# Interface edits in a minibinder against a nuclear transport factor 2 family protein

## The starting design

The starting design was an 85-residue minibinder modelled with its first and third helices against a nuclear transport factor 2 family protein from Microbacteriaceae. All structures and outcomes described here were computed, and none was confirmed by experiment.

Target sequence: MPSLIEIAQRLDRVESILAIQRLSADYCRGADRRDLDVFLSVWSPAAVWKVSEDLEFTGREQIAAAIGEQWRFLSRAFHWTSNAAIDLSGEIGSGRFDVDGEVQLLDGSWFAIAGEYLDSYVRVDDKWLISSRTALIYSQRPVLEAERISP

Starting binder sequence: DEEEEEERAEELPNLKRLLKLIFRLYFGEPFPNIDDYADRILRVEGVDIDDIEDEAEDMLRGRDPDMTPEEFLDELIERLRERRR

The predicted pose of the binder on its target:
Amino acid sequence: MPSLIEIAQRLDRVESILAIQRLSADYCRGADRRDLDVFLSVWSPAAVWKVSEDLEFTGREQIAAAIGEQWRFLSRAFHWTSNAAIDLSGEIGSGRFDVDGEVQLLDGSWFAIAGEYLDSYVRVDDKWLISSRTALIYSQRPVLEAERISP
Amino acid sequence: DEEEEEERAEELPNLKRLLKLIFRLYFGEPFPNIDDYADRILRVEGVDIDDIEDEAEDMLRGRDPDMTPEEFLDELIERLRERRR
């Protein structure tokens, strides 16, 4: 029979994994709904957001500016994360998610995207935060107008 | 003049980040001549980074999907030169 200490440790691991999955959900909802407070809430103070090979942002101030530019140069975005694989070691973690989404460019065209997030996490004062996220886009496919729900 | 040149040099990293973002979203990646184009854009007198952003946004709203990255940047420079006053 597991001890009370073993049970508490197993519960903490489960709760931590759920909290990290919530971080990814809030990231998507904040980005897609243009909710800056929600989007910034997922990041540790010194977090690194790497959006391509040559483009990364460090700290909440740079990340805020970056997502603002992304909102300016996209008309709409919707994306989801799934297939989380999360490894925890004490107060740090690493993980990955699959990414699926659709974006509308300023010219009105739609693209379906598929990719992956590669993450690191830290726990600060019992709160899990993303310490780094690298976005890898593996495909971008046009979406024809007839394939969308439209009025 | 010397103060303006220092301000332009401080804008270079921000402009490069903006161009990389636009290219990631619209043209794929990487665009190997981005440093040269960023320098050429910053040499257009009488425009600031807000003007560059406004013009780029305008161009992307009416973008020809077959436009190449070079055609986009050449047109951007031309529009910024016309905007200068």
């Amino acid at each position: 029979m597991p001890s009370l200490i073993e049970i508490a440790q197993r519960l903490d691991r489960v709760e931590s994994i759920l909290a990290i999955q919530r971080l990814s959900a809030d990231y998507c909802r904040g980005a897609d709904r243009r909710d800056l407070d929600v989007f910034l809430s997922v990041w540790s103070p010194a977090a690194v957001w790497k959006v391509s090979e040559d483009l990364e942002f460090t700290g909440r101030e740079q990340i805020a500016a970056a997502i603002g530019e992304q909102w300016r140069f996209l008309s709409r975005a919707f994306h989801w994360t799934s297939n989380a694989a999360i490894d925890l070691s004490g107060e740090i973690g690493s993980g990955r998610f699959d990414v699926d989404g659709e974006v509308q460019l300023l010219d009105g065209s739609w693209f379906a995207i598929a990719g992956e997030y590669l993450d690191s996490y830290v726990r600060v004062d019992d709160k899990w935060l993303i310490s780094s996220r690298t976005a890898l886009i593996y495909s971008q496919r046009p979406v024809l107008e007839a394939e969308r729900i439209s009025p | 003049d010397e103060e303006e040149e220092e301000e332009r040099a401080e804008e270079l990293p921000n402009l490069k980040r903006l161009l990389k973002l636009i290219f990631r979203l619209y043209f794929g990646e990487p665009f190997p001549n981005i440093d040269d184009y960023a320098d050429r854009i910053l040499r257009v007198e009488g425009v600031d980074i807000d003007d560059i952003e406004d013009e780029a946004e305008d161009m992307l709203r009416g973008r020809d999907p077959d436009m190449t990255p070079e055609e986009f940047l050449d047109e951007l420079i031309e529009r910024l030169r016309e905007r200068r006053r």

On binder helix 1, Arg17, Lys20 and Leu21 lay against target Leu55, while Lys20 and Arg24 hydrogen-bonded to the nearby target backbone. Binder Leu18, Ile22 and Leu25 gathered around target Phe73, and binder Tyr26 hydrogen-bonded to the backbone of target Phe73 and Leu106. On helix 3, binder Glu53, Asp54 and Glu57 formed salt bridges with target Arg72. Further along, binder Leu60 and Arg61 rested on target Leu106, and binder Arg63 paired with target Asp107.

Every edit was made in the binder. Each variant was built on, and compared with, the best design at that point, called the parent.

## The surface around target Phe73 and Leu106

As a result of Ala56Ile and Arg61Ser, predicted affinity held about level. On helix 3, the isoleucine packed against target Phe73, which alanine had only grazed, while the serine gave up most of arginine's contact with target Leu106. Binder Lys20 also lost its hydrogen bond to the backbone of target Asp54. Gains and losses may have cancelled, and neither edit was kept.

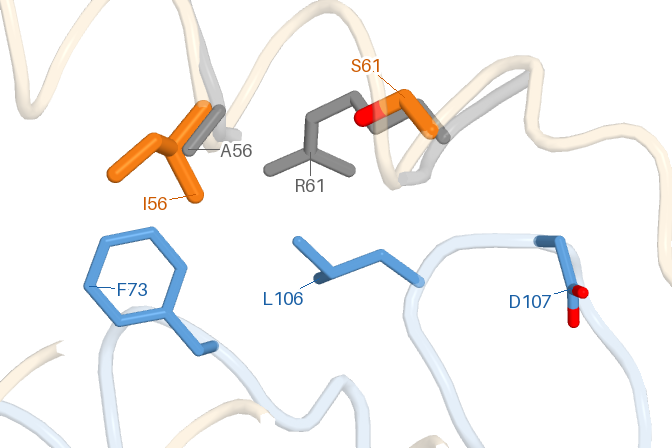
Arg61Ser and Ala56Ile beside target Phe73, Leu106 and Asp107, with old side chains in gray, new ones in orange and target residues in blue. Each close-up shows one of several predicted models, with close polar atoms joined by dashes; the description keeps to bonds found in a majority of the models.

With Leu18Met and Arg63Glu, the binder's modelled hold on the target was essentially unchanged. Methionine took over leucine's contact with target Phe73, whereas the charge reversal in the loop removed the salt bridge to target Asp107. Binder Leu21 and Tyr26 gained packing on target Gln70 and Phe73, respectively, which may have compensated. The parent was retained.

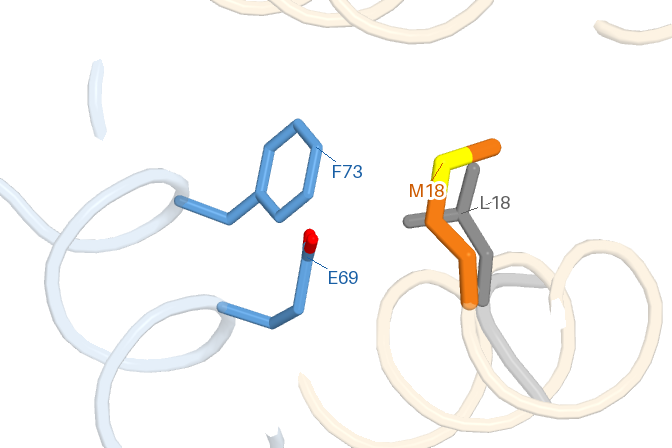
Leu18Met with target Glu69 and Phe73.

Introducing Leu25Met, Tyr26Phe and Glu53Asp gave a decline in predicted binding. The methionine exchanged target Phe73 for Gln70. The phenylalanine, lacking a hydroxyl, lost tyrosine's hydrogen bonds to the target backbone, and the shorter aspartate lost the salt bridge to target Arg72 while remaining near the like charge of target Glu69. Binder Leu18 also left target Phe73, and binder Lys20 left target Asp54. The cost could not be assigned to one edit, and all were discarded.

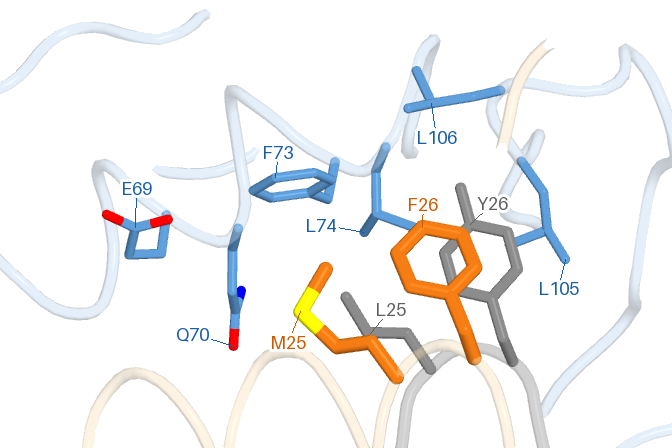
Tyr26Phe and Leu25Met among target Gln70, Phe73, Leu74, Leu105 and Leu106.

For this binder, Ala56Leu helped predicted binding, and the variant became the parent. Leucine reached from helix 3 onto the ring of target Phe73, probably burying nonpolar surface that alanine had left uncovered. The gain came even though binder Lys20 lost its hydrogen bond to the target backbone. Isoleucine had reached the same ring without benefit, perhaps because of its different branching or the accompanying Arg61Ser.

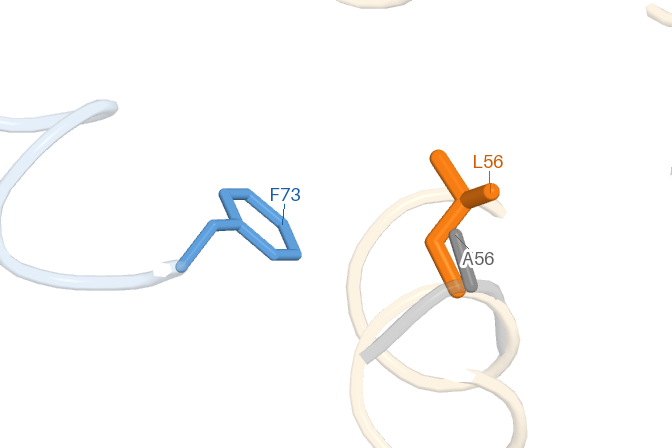
Ala56Leu beside target Phe73.

## Target Arg72 and the stretch from Val51 to Leu55

Arg24Ile and Glu53Ala were tried together, and binding rose, per the model. On helix 1, arginine's hydrogen bond to the backbone of target Val51 gave way to isoleucine packing against target Ser52 and Leu55. On helix 3, alanine surrendered a salt bridge to target Arg72 but also removed a negative charge from beside target Glu69. Relief of that repulsion was a plausible contributor, although the edits were not tested separately. Both were carried forward.

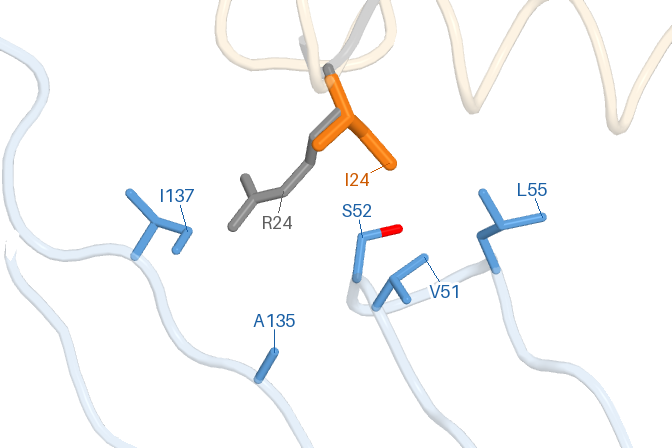
Arg24Ile with target Val51, Ser52 and Leu55.

As a result of Ala53Gln, Glu57Ser and Arg61Phe, computed affinity decreased sharply. The glutamine hydrogen-bonded to target Glu69 and Arg72, but the serine lost glutamate's salt bridge to that arginine, and the phenylalanine only brushed target Leu106 and Asp107. The new polar contacts apparently could not replace the lost charge pairing and packing, and the variant was set aside.

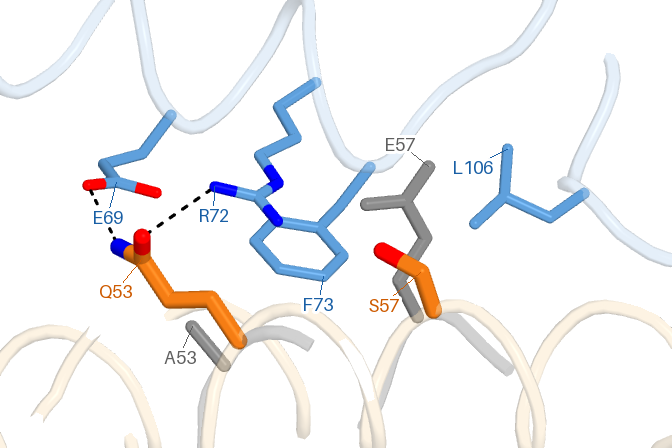
Ala53Gln and Glu57Ser near target Glu69, Arg72, Phe73 and Leu106.

With Ile24Asn, the predicted hold on the target stayed about the same, and the parent kept isoleucine. Asparagine made only glancing contact with target Val51 and Ser52, in place of packing against Ser52 and Leu55. That packing therefore seemed to matter little, suggesting that the earlier gain owed more to removing binder Glu53 or Arg24 than to adding isoleucine.

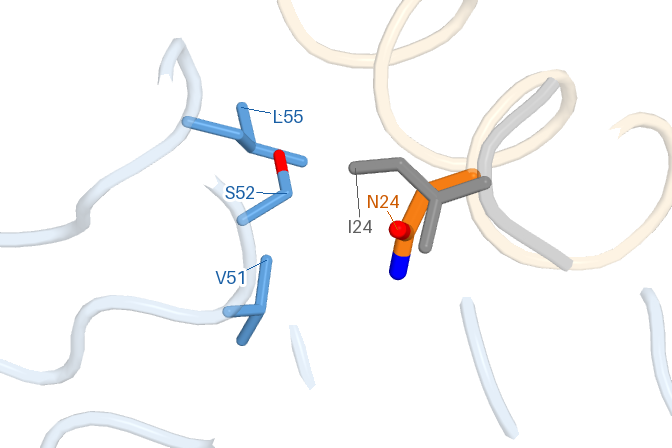
Ile24Asn beside target Val51, Ser52 and Leu55.

Introducing Pro13Gln, Pro30Val and Asp50Glu brought an improvement in modelled binding, and all three passed into the new parent. The valine, in a binder loop, settled against target Asp54, which proline had scarcely reached. On helix 3, the longer glutamate made a salt bridge to target Arg72 where aspartate had made none. Binder Leu18 also gained contact with target Glu69. Binder position 13 had no lasting target contact before or after, although replacing a helical proline could have helped indirectly.

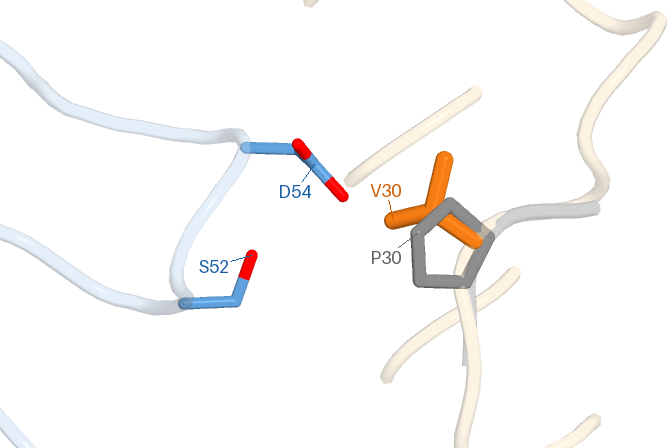
Pro30Val with target Ser52 and Asp54.

## Binder helices 1 and 3 around target Arg72 and Phe73

The conservative edit Leu60Ile hindered predicted binding and was not kept. Like leucine, isoleucine lay against target Phe73 and Leu106, but the nearby salt bridge from binder Arg63 to target Asp107 disappeared. That loss had been tolerated in the Arg63Glu variant, and binder Lys20 and Tyr26 gained contacts here, so the contacts did not readily explain the decline. A side chain branched next to the backbone may have fitted this helical site less well.

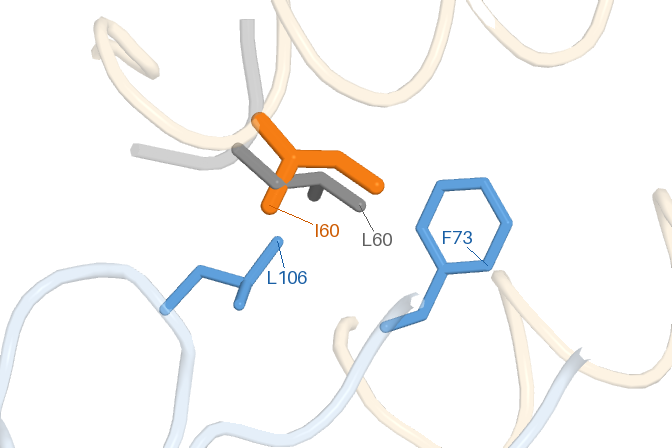
Leu60Ile with target Phe73 and Leu106.

When the reversion Glu50Asp was tried, binding held steady in the model. The shorter side chain lost the salt bridge to target Arg72 at no evident cost. This pointed to Pro13Gln, Pro30Val or their combination as the source of the earlier improvement. Glutamate remained in the parent.

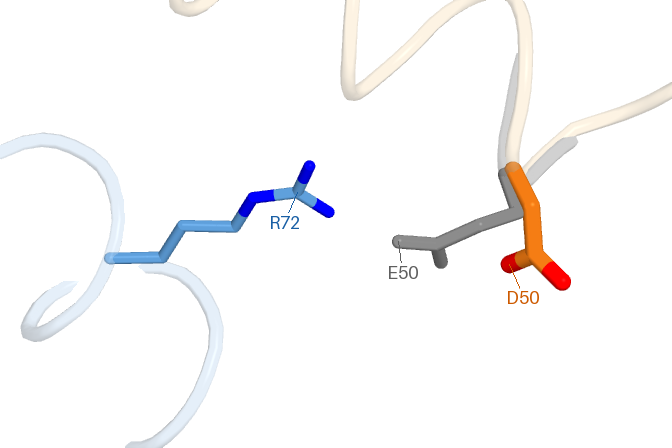
Glu50Asp and target Arg72.

Following Leu25Phe and Asp54Ser, expected affinity stayed about level. The phenylalanine on helix 1 kept leucine's contact with target Leu74, added packing on target Gln70 and made a backbone hydrogen bond to target Gln140. Meanwhile, the serine on helix 3 lost aspartate's salt bridge to target Arg72, and binder Ile24 slipped off target Leu55. These changes may have offset one another, and the parent stood.

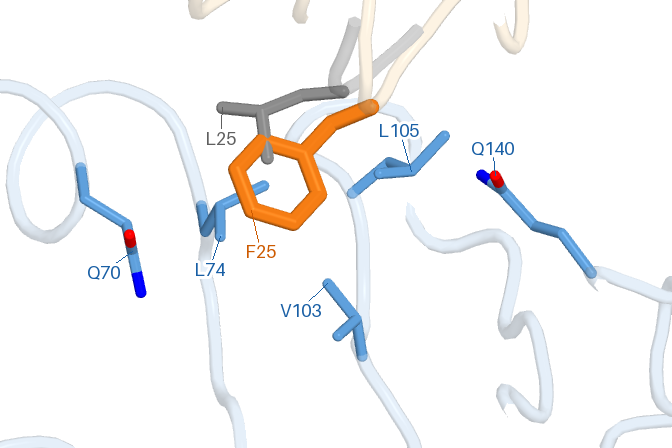
Leu25Phe among target Gln70, Leu74, Val103, Leu105 and Gln140.

With Tyr26Phe alone, the binder's modelled hold loosened greatly. The ring still lay against target Leu105 and Leu106 and also packed on target Phe73, but the hydrogen bonds to the backbone of Phe73 and Leu106 were gone. Because the two side chains differ only by a hydroxyl, this variant strongly implicated that group as a polar anchor within a largely nonpolar patch. Tyrosine was retained.

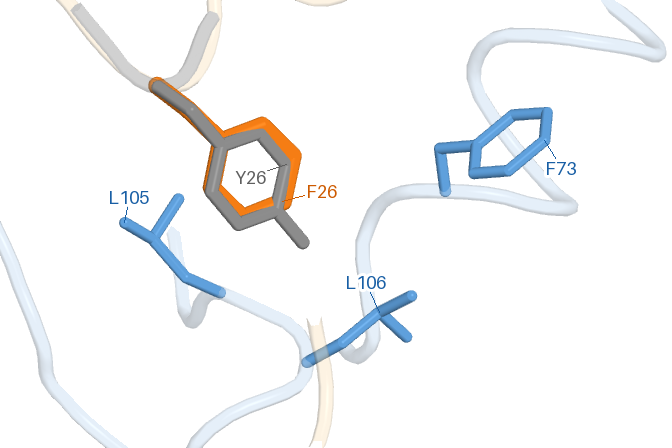
Tyr26Phe beside target Phe73, Leu105 and Leu106.

Introducing Glu50Tyr produced no appreciable shift in predicted binding. Tyrosine gave up the salt bridge to target Arg72 and found no stable contact in its place. As with aspartate, the result suggested that this particular bridge was dispensable. The edit was not adopted.

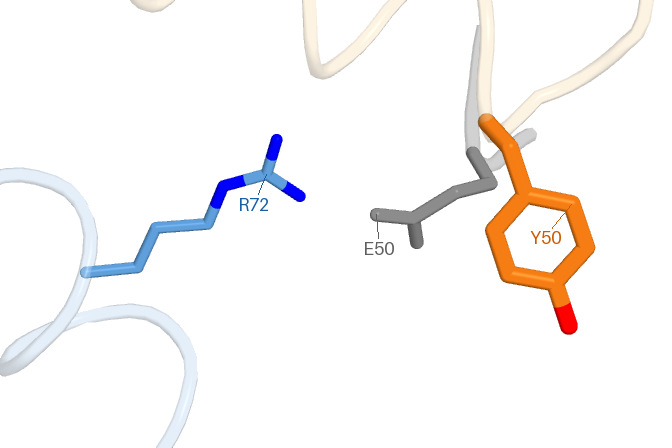
Glu50Tyr and target Arg72.

For this binder, Leu18Phe, Glu50Lys and Glu57Asp together hindered computed binding and were dropped. The phenylalanine kept leucine's contacts with target Glu69 and Phe73, and the aspartate still paired with target Arg72, while binder Leu21 moved from target Glu69 to Ala66. The lysine lost a salt bridge that had already appeared unnecessary. The contacts left the cause unclear; the bulkier ring, the added positive charge and the shorter acid were all candidates.

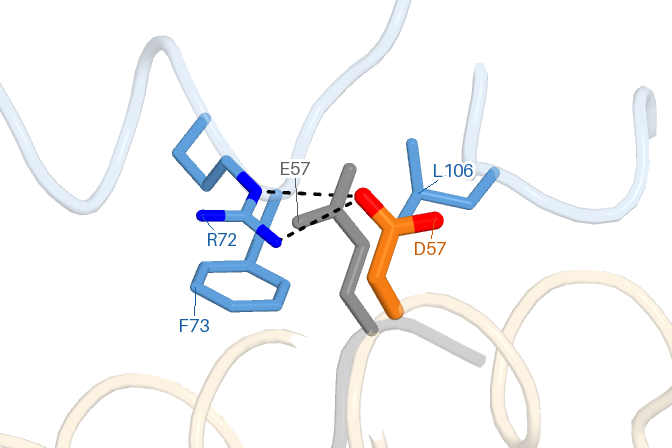
Glu57Asp near target Arg72, Phe73 and Leu106.

Glu50His, Ala53Val and Leu56Glu were tried, and binding dropped, per the model. The histidine lost contact with target Arg72, while the valine added packing against target Arg72 and Phe73. The glutamate still touched target Phe73, but it placed a negative charge at a previously nonpolar contact, close to target Glu69. That mismatch was a likely, though not isolated, cause. The parent was unchanged.

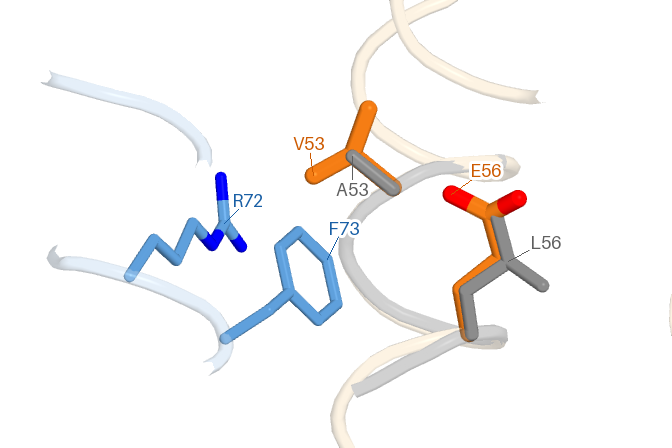
Ala53Val and Leu56Glu with target Arg72 and Phe73.

As a result of Leu18Val, Ile22Leu and Tyr26Met, all on helix 1, predicted affinity decreased steeply. The valine and leucine still met target Phe73, but methionine lost tyrosine's hydrogen bonds and kept only the packing on target Leu105. The whole binder shifted, with its Leu21 leaving target Leu55 and Glu69 and its Lys20 forming a salt bridge to target Asp54. The result agreed with that of Tyr26Phe, although the other edits may have contributed. None was kept.

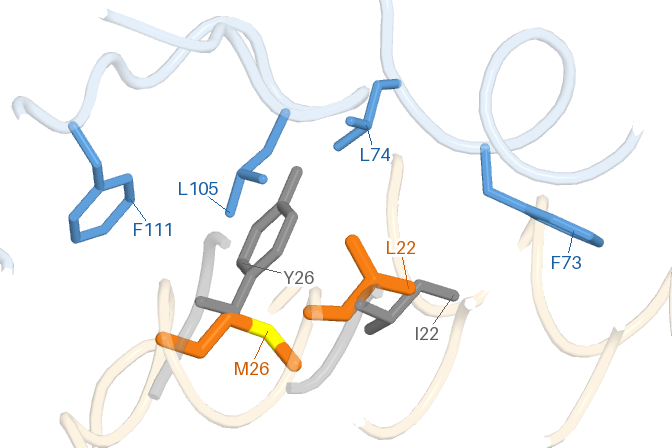
Tyr26Met and Ile22Leu near target Phe73, Leu74, Leu105 and Phe111, with the old binder laid onto the new pose.

With Leu18His, the computed hold on the target loosened. Histidine hydrogen-bonded to target Glu69 but no longer covered target Phe73, and extra packing by binder Leu21 and Tyr26 did not make up the difference. A nonpolar contact with the aromatic ring appeared to be worth more here than the new polar one, and leucine stayed.

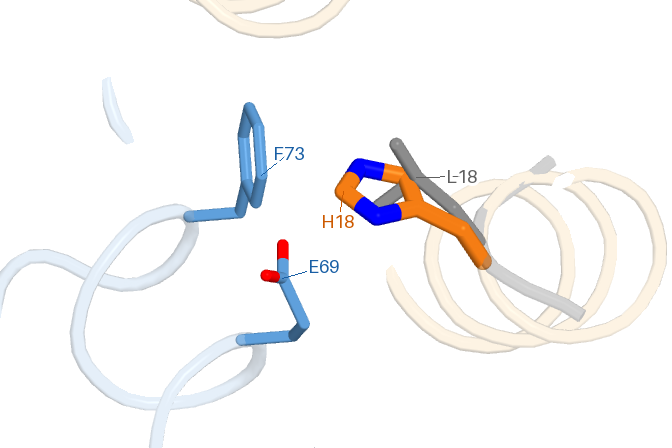
Leu18His beside target Glu69 and Phe73.

## The flanks at target Phe57 and Leu106

Introducing Arg17Asn left modelled binding about where it was. Asparagine on helix 1 lay against target Leu55 and Phe57 as arginine had, so neither length nor positive charge seemed necessary there. Binder Lys20 regained its hydrogen bond to the backbone of target Asp54, and binder Leu18 lost contact with target Glu69. The edit was not carried forward.

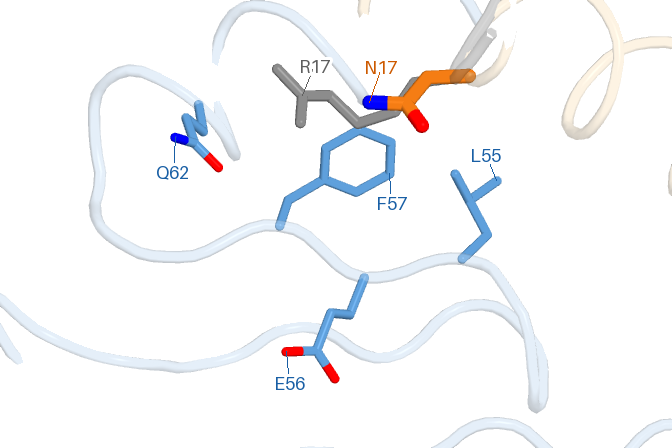
Arg17Asn with target Leu55, Glu56, Phe57 and Gln62.

For this binder, Arg61Ile was predicted to be binding-neutral, and the parent kept arginine. Isoleucine preserved the packing from helix 3 onto target Leu106, suggesting that arginine served there mainly through the nonpolar part of its side chain.

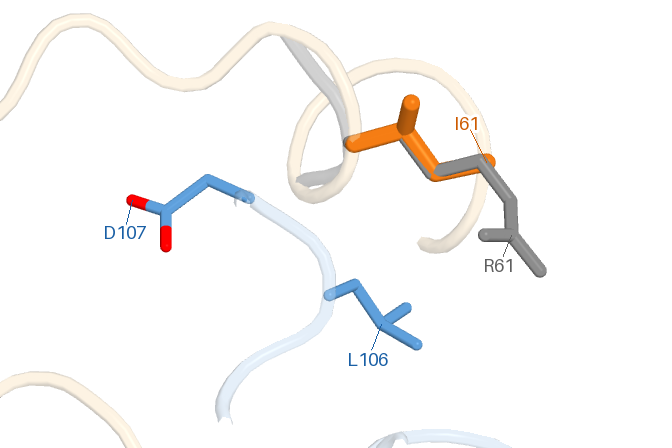
Arg61Ile beside target Leu106 and Asp107.

## The interface as a whole

The best design carried Pro13Gln, Arg24Ile, Pro30Val, Asp50Glu, Glu53Ala and Ala56Leu. Its predicted binding was far better than that of the starting design, and its interface was modelled with confidence.

Final binder sequence: DEEEEEERAEELQNLKRLLKLIFILYFGEVFPNIDDYADRILRVEGVDIEDIADELEDMLRGRDPDMTPEEFLDELIERLRERRR

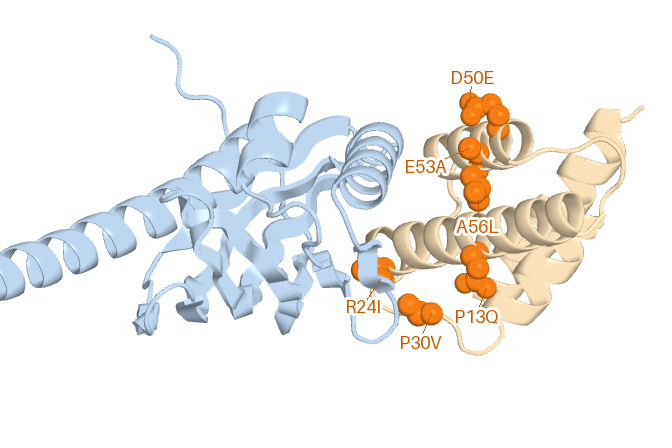
The whole final complex, with the target in pale blue, the binder in pale orange and the side chains that differ from the start as orange spheres.

The predictions favored a binder that surrounded target Phe73 with aliphatic side chains, here Leu18, Ile22, Leu56 and Leu60, and used Tyr26 to hydrogen-bond to the target backbone. Around this core, they favored acidic residues facing target Arg72, with binder Glu57 the most prudent to preserve, and apparently a small neutral residue at binder position 53. Replacing the binder prolines at 13 and 30 was probably useful, although their effects were not separated. Binder positions 17, 24, 50 and 61 each tolerated at least one substitution made alone.

Above all, the predictions argued against removing the hydroxyl of binder Tyr26. They also disfavored histidine at binder position 18, isoleucine at 60 and, on the less certain evidence of combined edits, a negative charge at 53 or 56, close to target Glu69.